# Mutating a minibinder against an isoaspartyl peptidase

The surface covered by the binder was a patch of short strands, loops and a helix on an isoaspartyl peptidase from Eubacteriales. It offered hydrophobic side chains and exposed backbone, bordered by charged residues. Nothing was measured in a lab: every structure and outcome here came from computational prediction.

Target sequence: MGTAYIVRKRARFVSINGPVNLRYGTPVDAVDGFLVHNGRPLCAVTSESAHRYFARNDDGNGKARGALIGAITAKLERKDAGHQMRWDLLWSDPEAQKLRHPDHADFWLWGHAFFEADMADLEHVAGLIGARR

Starting binder, 94 residues: SLELDEEDLKVLESLEIFLGKGNVFVNVEIPEGIVPVAIRAPKIKGTEEQKEEMRRIILEVVREYREKGLSPEEVAREINRRLEEYLERVEEES

In silico complex, binder last:
């Protein structure tokens, strides 16, 4: 039985006792709606911080899920000739549209959508925008 | 009244306040990383006024960080201290 979440992007937290550096793949638990590591609460499961730095670890798939989310995010953020086209594809795709929150259109909405998405939906988005490993 | 510059807006955009299970939990981002704050305050209801005051407190500490060169650890300690003082005062009034 693995932990509920893992670190998908290197994260640094600053506690009263010093920095807490969380490396890719570090397991974290969820306690009372908060992500916890070594007894220290880091952020709410519903927070933008959770969506940005962590991935769900369903049946041990957190690294694969995190890698997909990371690849998608990196591809969308690239400042090259395809930047606008990738966003246009994402905004126009009916299957991708089902993932996002209806009241928001910025990247934070998509971060939440990717955090909650199952693997099949992440693979679809990755294929759509050419995000790969 | 507060004058909000571009850096203040970035702090406020990063700032998240959550309540649950008798706790007040805060995340705010500074250049060195995310500052998590967890304070036991079971009587706090989390009104918009209370959240706004907590945001103002946090913004003041982050401004001091930028202006006076506080260490990241000092920022974390000062946010914790000031929020604890505020929340304790609010709970005594309730």
């Amino acid at each position: 039985m693995g932990t509920a979440y893992i670190v998908r992007k290197r994260a640094r937290f600053v506690s009263i006792n010093g920095p807490v550096n969380l490396r890719y793949g570090t397991p974290v638990d969820a306690v009372d709606g908060f992500l916890v590591h070594n007894g220290r609460p880091l952020c709410a499961v519903t927070s933008e911080s959770a969506h940005r730095y962590f991935a769900r670890n369903d049946d041990g798939n957190g690294k694969a899920r995190g890698a997909l989310i990371g690849a998608i995010t990196a591809k969308l953020e690239r400042k090259d000739a395809g930047h606008q086209m990738r966003w246009d594809l994402l905004w126009s795709d009916p299957e991708a549209q089902k993932l996002r929150h209806p009241d928001h259109a910025d990247f934070w909405l998509w971060g939440h959508a990717f955090f909650e998405a199952d693997m099949a939906d992440l693979e679809h988005v990755a294929g759509l925008i050419g995000a790969r490993r | 009244s507060l004058e909000l510059d571009e850096e203040d807006l970035k702090v406020l955009e990063s700032l998240e306040i959550f309540l649950g299970k008798g706790n007040v939990f805060v995340n705010v981002e500074i250049p060195e990383g995310i500052v998590p704050v967890a304070i036991r305050a079971p009587k706090i209801k989390g009104t918009e006024e209370q959240k706004e005051e907590m945001r103002r407190i946090i913004l003041e500490v982050v401004r001091e960080y930028r202006e006076k060169g506080l260490s990241p650890e000092e920022v974390a300690r000062e946010i914790n201290r000031r929020l604890e003082e505020y929340l304790e005062r609010v709970e005594e009034e309730s």

In the starting complex, the binder's second strand set Phe25 against target Phe34, Pro41, Leu42 and Cys43. Its third strand paired with the backbone of target Arg12 and Val14 through Ile34. The first strand reached target Ala44, Ser47 and Glu48, while the third helix lay over target Val14, Ile16 and Gly18. Each step mutated the working design, meaning the best design so far, and was compared with it.

## Step 1: A76Q

A76Q ranked far worse and was dropped. Ala76, in the binder's third helix, had rested against target Ile16, and with glutamine the binder could not be placed reliably. The longer, polar side chain may have fitted poorly beside this hydrophobic residue.

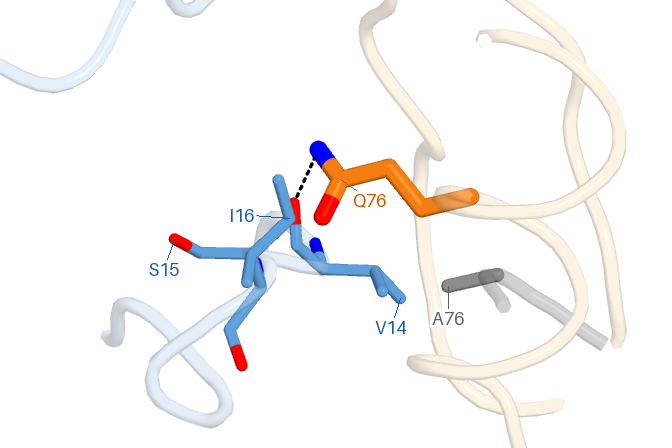
A76Q near target Val14, Ser15 and Ile16, with the old side chain gray, the new one orange and target residues blue. The close-ups each come from a single predicted structure, whose polar contacts are dashed; some don't hold up in repeat predictions, and the text doesn't count them.

## Step 2: S14T

With S14T, the design was expected to be a weaker binder, so serine stayed. Ser14, in the binder's first helix, had no consistent contact with the target, yet the mutant's placement became uncertain. Threonine's branching is less favorable in helices, but the contacts did not explain the result.

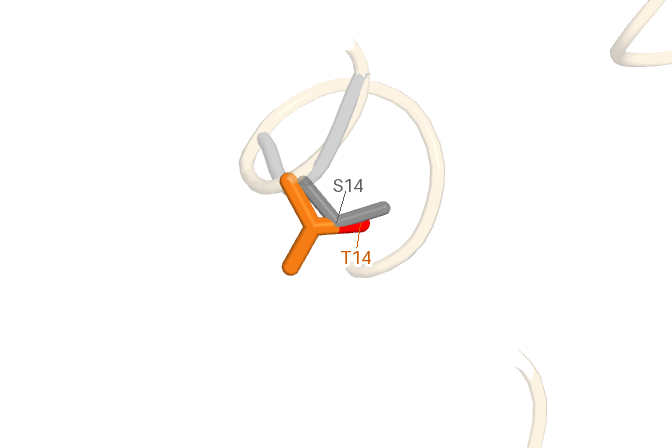
S14T laid onto the earlier design's pose, with no target residue near enough to draw.

## Step 3: V35R

V35R ranked much worse and was discarded. Val35, on the binder's third strand, had only grazed target Val14, and the mutant had no dependable binding arrangement. Valine favors strands, so a long, charged replacement may have unsettled the segment that paired with the target.

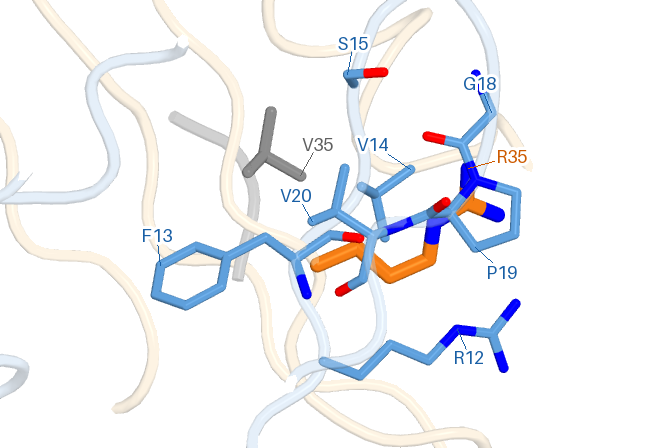
V35R overlaid on the earlier pose, near target Arg12, Phe13, Val14 and Pro19.

## Step 4: F25Y

F25Y gave a worse ranking, and phenylalanine was retained. Binder Phe25 had nestled among target Phe34, Pro41, Leu42 and Cys43, whereas the tyrosine version could not be positioned with confidence. The added hydroxyl was probably unwelcome in this largely nonpolar patch, since burying one without a partner is costly.

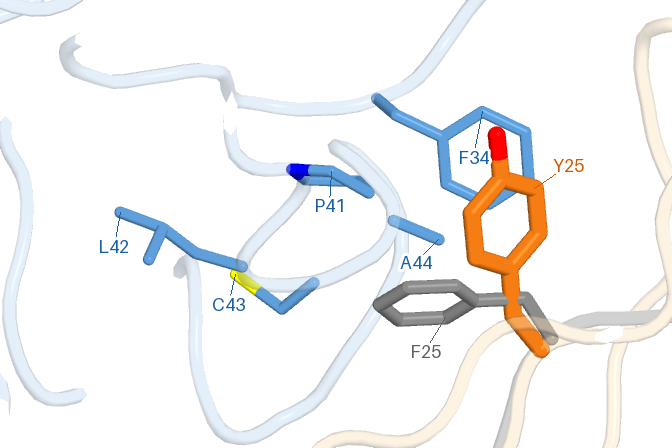
F25Y overlaid on the earlier pose, among target Phe34, Pro41, Leu42 and Cys43.

## Step 5: E32Y

The E32Y mutant was expected to be a much weaker binder and was set aside. Glu32, in the loop before the binder's third strand, had hydrogen-bonded to target Arg12 through its backbone. Tyrosine could in principle make the same bond, so that contact did not explain why no reliable complex emerged.

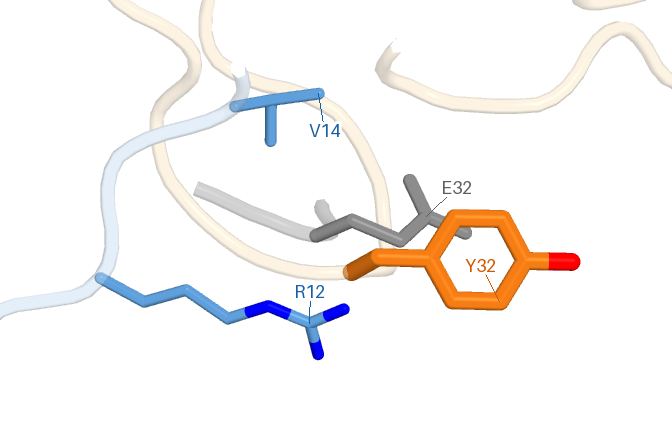
E32Y laid onto the earlier pose, beside target Arg12 and Val14.

## Step 6: E32V

E32V ranked worse, leaving the starting sequence as the working design. Where glutamate had supported the backbone bond to target Arg12, valine left the binder's position in doubt. Since both an aromatic and a branched replacement fared poorly, this loop may have preferred a flexible, charged residue.

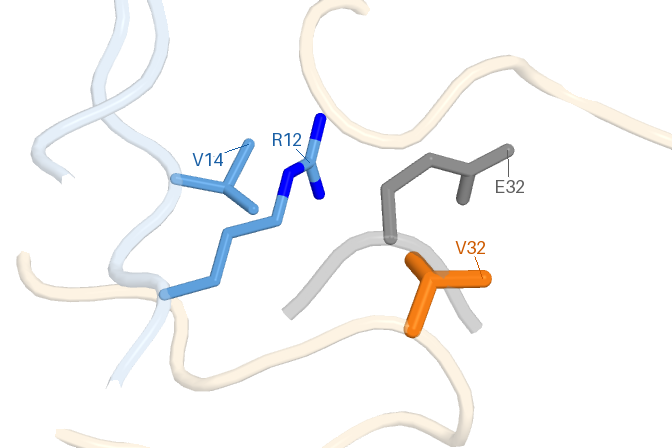
E32V beside target Arg12 and Val14.

## Step 7: P36V

P36V ranked far better and became the working design. Pro36, on the binder's third strand, had touched target Phe13 and Leu42. Valine kept those contacts and added a backbone-to-backbone hydrogen bond with target Val14, which binder Glu73 now also touched. Proline has no amide hydrogen to donate, so replacing it likely let the strand pairing extend, while valine preserved a compact hydrophobic side chain.

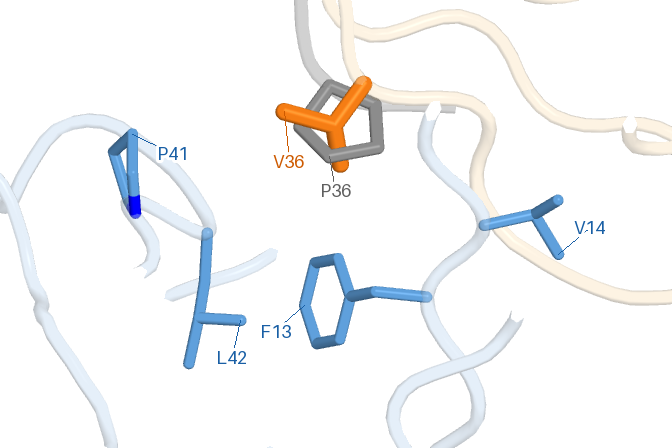
P36V with target Phe13, Val14, Pro41 and Leu42.

## Step 8: E16S

E16S left the ranking about level and was not adopted. Glu16, on the binder's first strand, had contacted target Ser47 and hydrogen-bonded to the backbone of target Glu48. Serine merely brushed Ser47. Elsewhere, binder Glu29 gained a hydrogen bond to target Tyr53, and binder Val36 lost contact with target Leu42. The gains and losses may have cancelled.

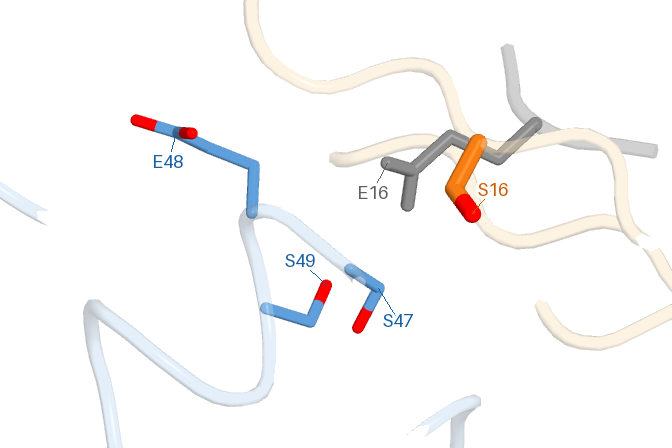
E16S near target Ser47, Glu48 and Ser49.

## Step 9: A76Q

On the design carrying Val36, A76Q ranked worse and was again rejected. Binder Ala76 had lain against target Ser15 and Ile16, and glutamine reached Val14 as well. Binder Val36 picked up target Ser15, but binder Glu73 and Arg77 lost target Val14 and Ile16, respectively. The larger residue may have made its extra contact at the expense of its helix neighbors.

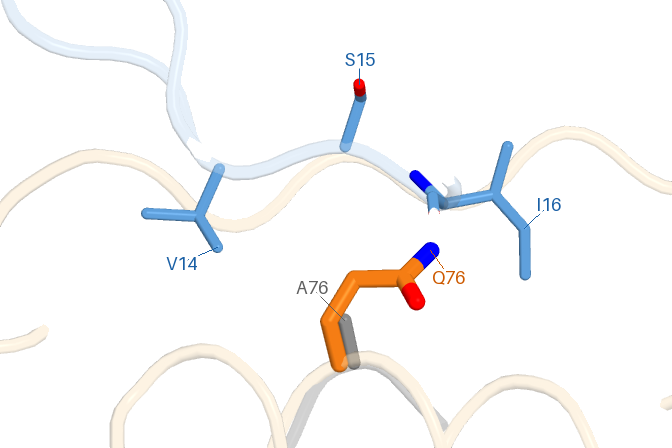
A76Q against target Val14, Ser15 and Ile16.

## Step 10: N27L

A far weaker binder was expected from N27L, so asparagine remained. Asn27, on the binder's second strand, had hydrogen-bonded to the backbone of target Leu42 and touched target Cys43. The mutant yielded no trustworthy arrangement. Leucine is similar in size, but its side chain cannot hydrogen-bond, which suggested that the polar link mattered.

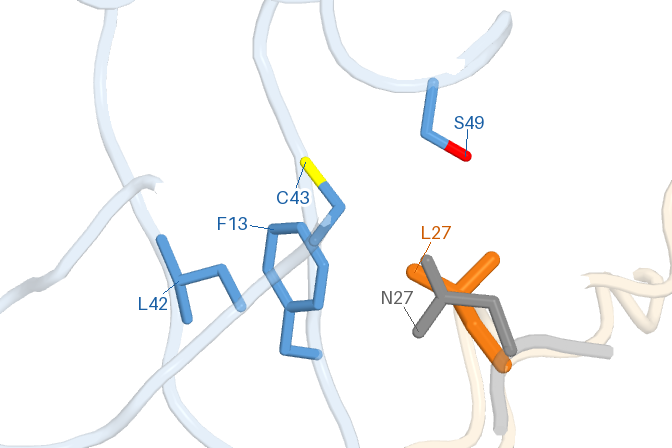
N27L among target Phe13, Leu42, Cys43 and Ser49.

## Step 11: N23L

N23L was expected to make a stronger binder and was carried forward with P36V. Asn23, on the binder's second strand, had no persistent target contact, while leucine lightly touched target Phe34. Binder Glu16 also gained contact with target Glu48, and binder Arg77 lost target Ile16. Leucine may have widened the hydrophobic patch around binder Phe25, although its contact was slight.

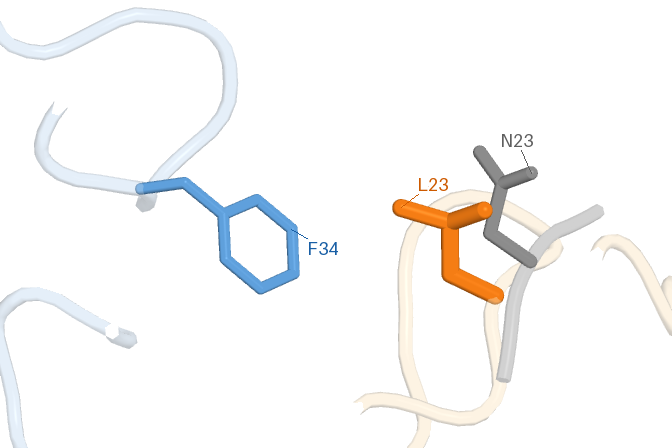
N23L beside target Phe34.

## Step 12: F18Y

The ranking was essentially unchanged by F18Y, which was not kept. Phe18, on the binder's first strand, had leaned on target Ala44. Tyrosine met target Phe34 instead, and binder Lys21 no longer rested against target Asp32. This looked like an exchange of contacts with no net benefit.

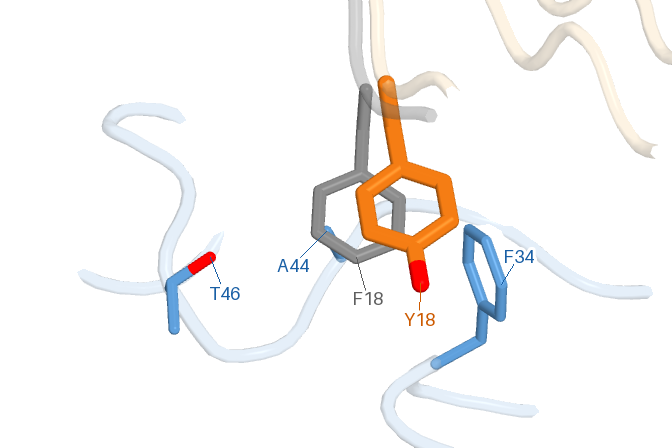
F18Y near target Phe34, Ala44 and Thr46.

## Step 13: E16D

E16D ranked better and joined the working design. Binder Glu16 had touched target Ser47 and Glu48, bonding to the backbone of Glu48 but also sitting close to its negative charge. The shorter aspartate touched only Ser47. Binder Glu29 settled against target Tyr53, while binder Ala76 lost target Ile16.

Reduced repulsion was a possible but incomplete explanation, because serine had removed the charge without benefit on an earlier working design. Aspartate perhaps avoided Glu48 while holding Ser47 more closely than serine had.

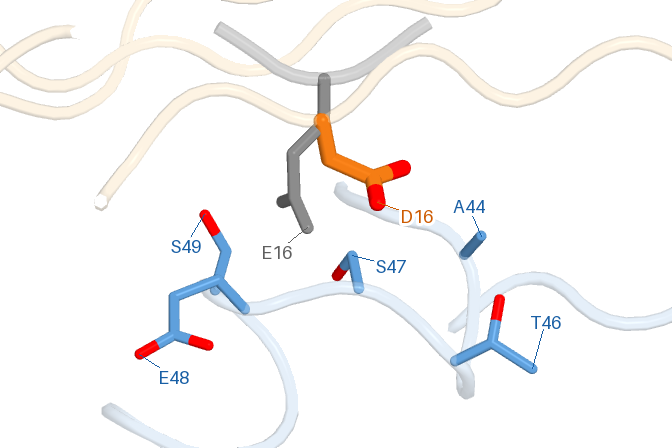
E16D near target Thr46, Ser47, Glu48 and Ser49.

## Step 14: P72M

P72M ranked about the same, and proline stayed. At this position in the binder's third helix, both residues contacted target Val14, and no other contacts changed. The longer hydrophobic side chain apparently found nothing more to engage.

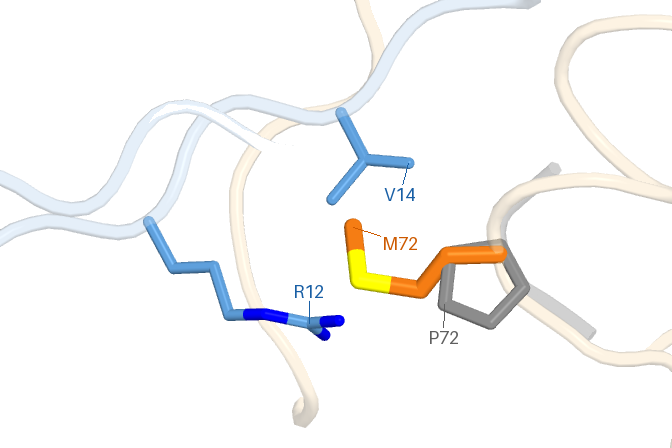
P72M beside target Arg12 and Val14.

## Step 15: I34W

With I34W the design ranked far worse, so the mutation was dropped. Binder Ile34 had paired with the backbone of target Arg12 and Val14, its side chain lying against target Phe13 and Tyr53. Tryptophan preserved all of this, reached target Glu48, Ser49 and Arg52, and hydrogen-bonded to Tyr53. Binder Val36 also regained target Leu42.

However, binder Glu29 lost both its hydrogen bond and its close contact with target Tyr53. The bulky ring may have crowded out a more useful interaction than those it added.

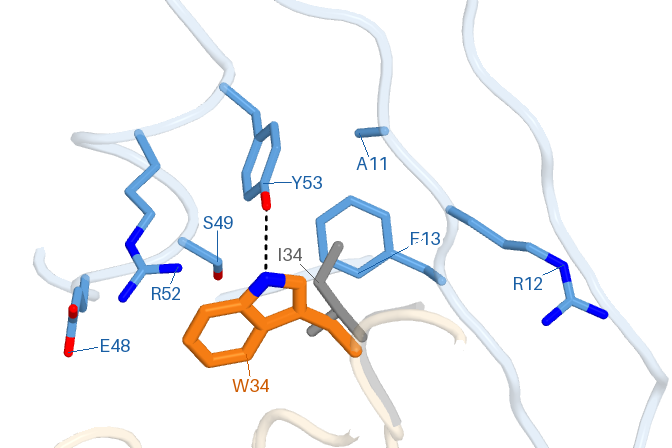
I34W among target Phe13, Glu48, Ser49, Arg52 and Tyr53.

## Step 16: I34Y

I34Y was expected to give a much weaker binder, and isoleucine was retained. Tyrosine kept the strand pairing and the contacts with target Phe13 and Tyr53, adding contact with target Ser49 and a hydrogen bond to target Arg52. Binder Val36 and Ala76 regained target Leu42 and Ile16, respectively, but binder Glu29 no longer lay against Tyr53. Both aromatic replacements disturbed that pair, suggesting limited room, though the contacts did not fully explain so large a drop.

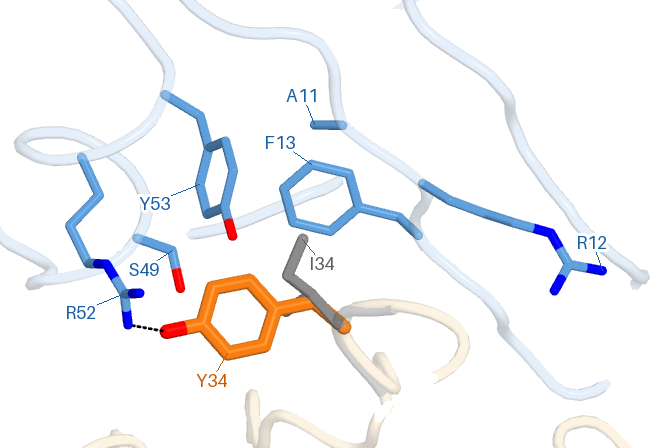
I34Y among target Phe13, Ser49, Arg52 and Tyr53.

## The resulting design: E16D/N23L/P36V

The best design overall carried E16D/N23L/P36V. It ranked far better than the start, and its interface was predicted with confidence.

Final sequence: SLELDEEDLKVLESLDIFLGKGLVFVNVEIPEGIVVVAIRAPKIKGTEEQKEEMRRIILEVVREYREKGLSPEEVAREINRRLEEYLERVEEES

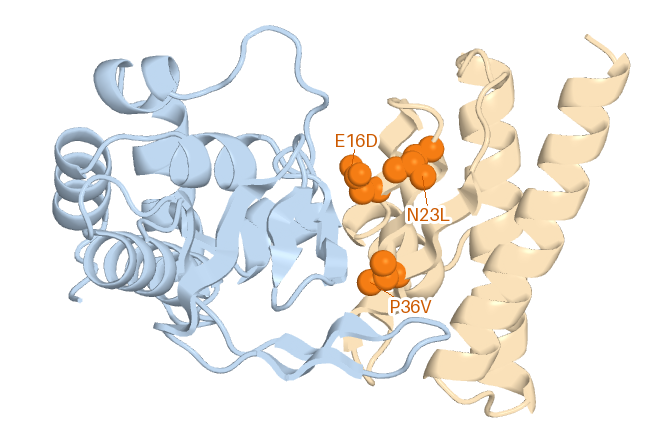
The whole final complex, with the target pale blue, the binder pale orange and the E16D/N23L/P36V side chains as orange spheres.

## What the predictions favored

The predictions favored a binder strand paired with the backbone of target Arg12 and Val14. Binder positions 34 and 36 carried this pairing and suited branched aliphatic side chains against target Phe13. Large aromatics at 34, arginine at 35 and proline at 36 were choices to avoid.

On the binder's second strand, the preferred set was Leu23 and Phe25 as nonpolar cover for target Phe34, Asn27 as a hydrogen-bond partner for the backbone of target Leu42, and Glu29 for a salt bridge to target Arg52 and a hydrogen bond to target Tyr53, although position 29 was never varied. Adding a hydroxyl at 25 or making 27 nonpolar was expected to weaken binding.

Around this core, the predictions favored a short aspartate at binder position 16 beside target Ser47, a small alanine over glutamine at 76, glutamate over tyrosine or valine at 32, and serine over threonine at 14. Binder positions 18 and 72 tolerated the alternatives tried. Overall, the modelled target rewarded satisfied backbone hydrogen bonds and closely fitting side chains over bulk that merely added contacts.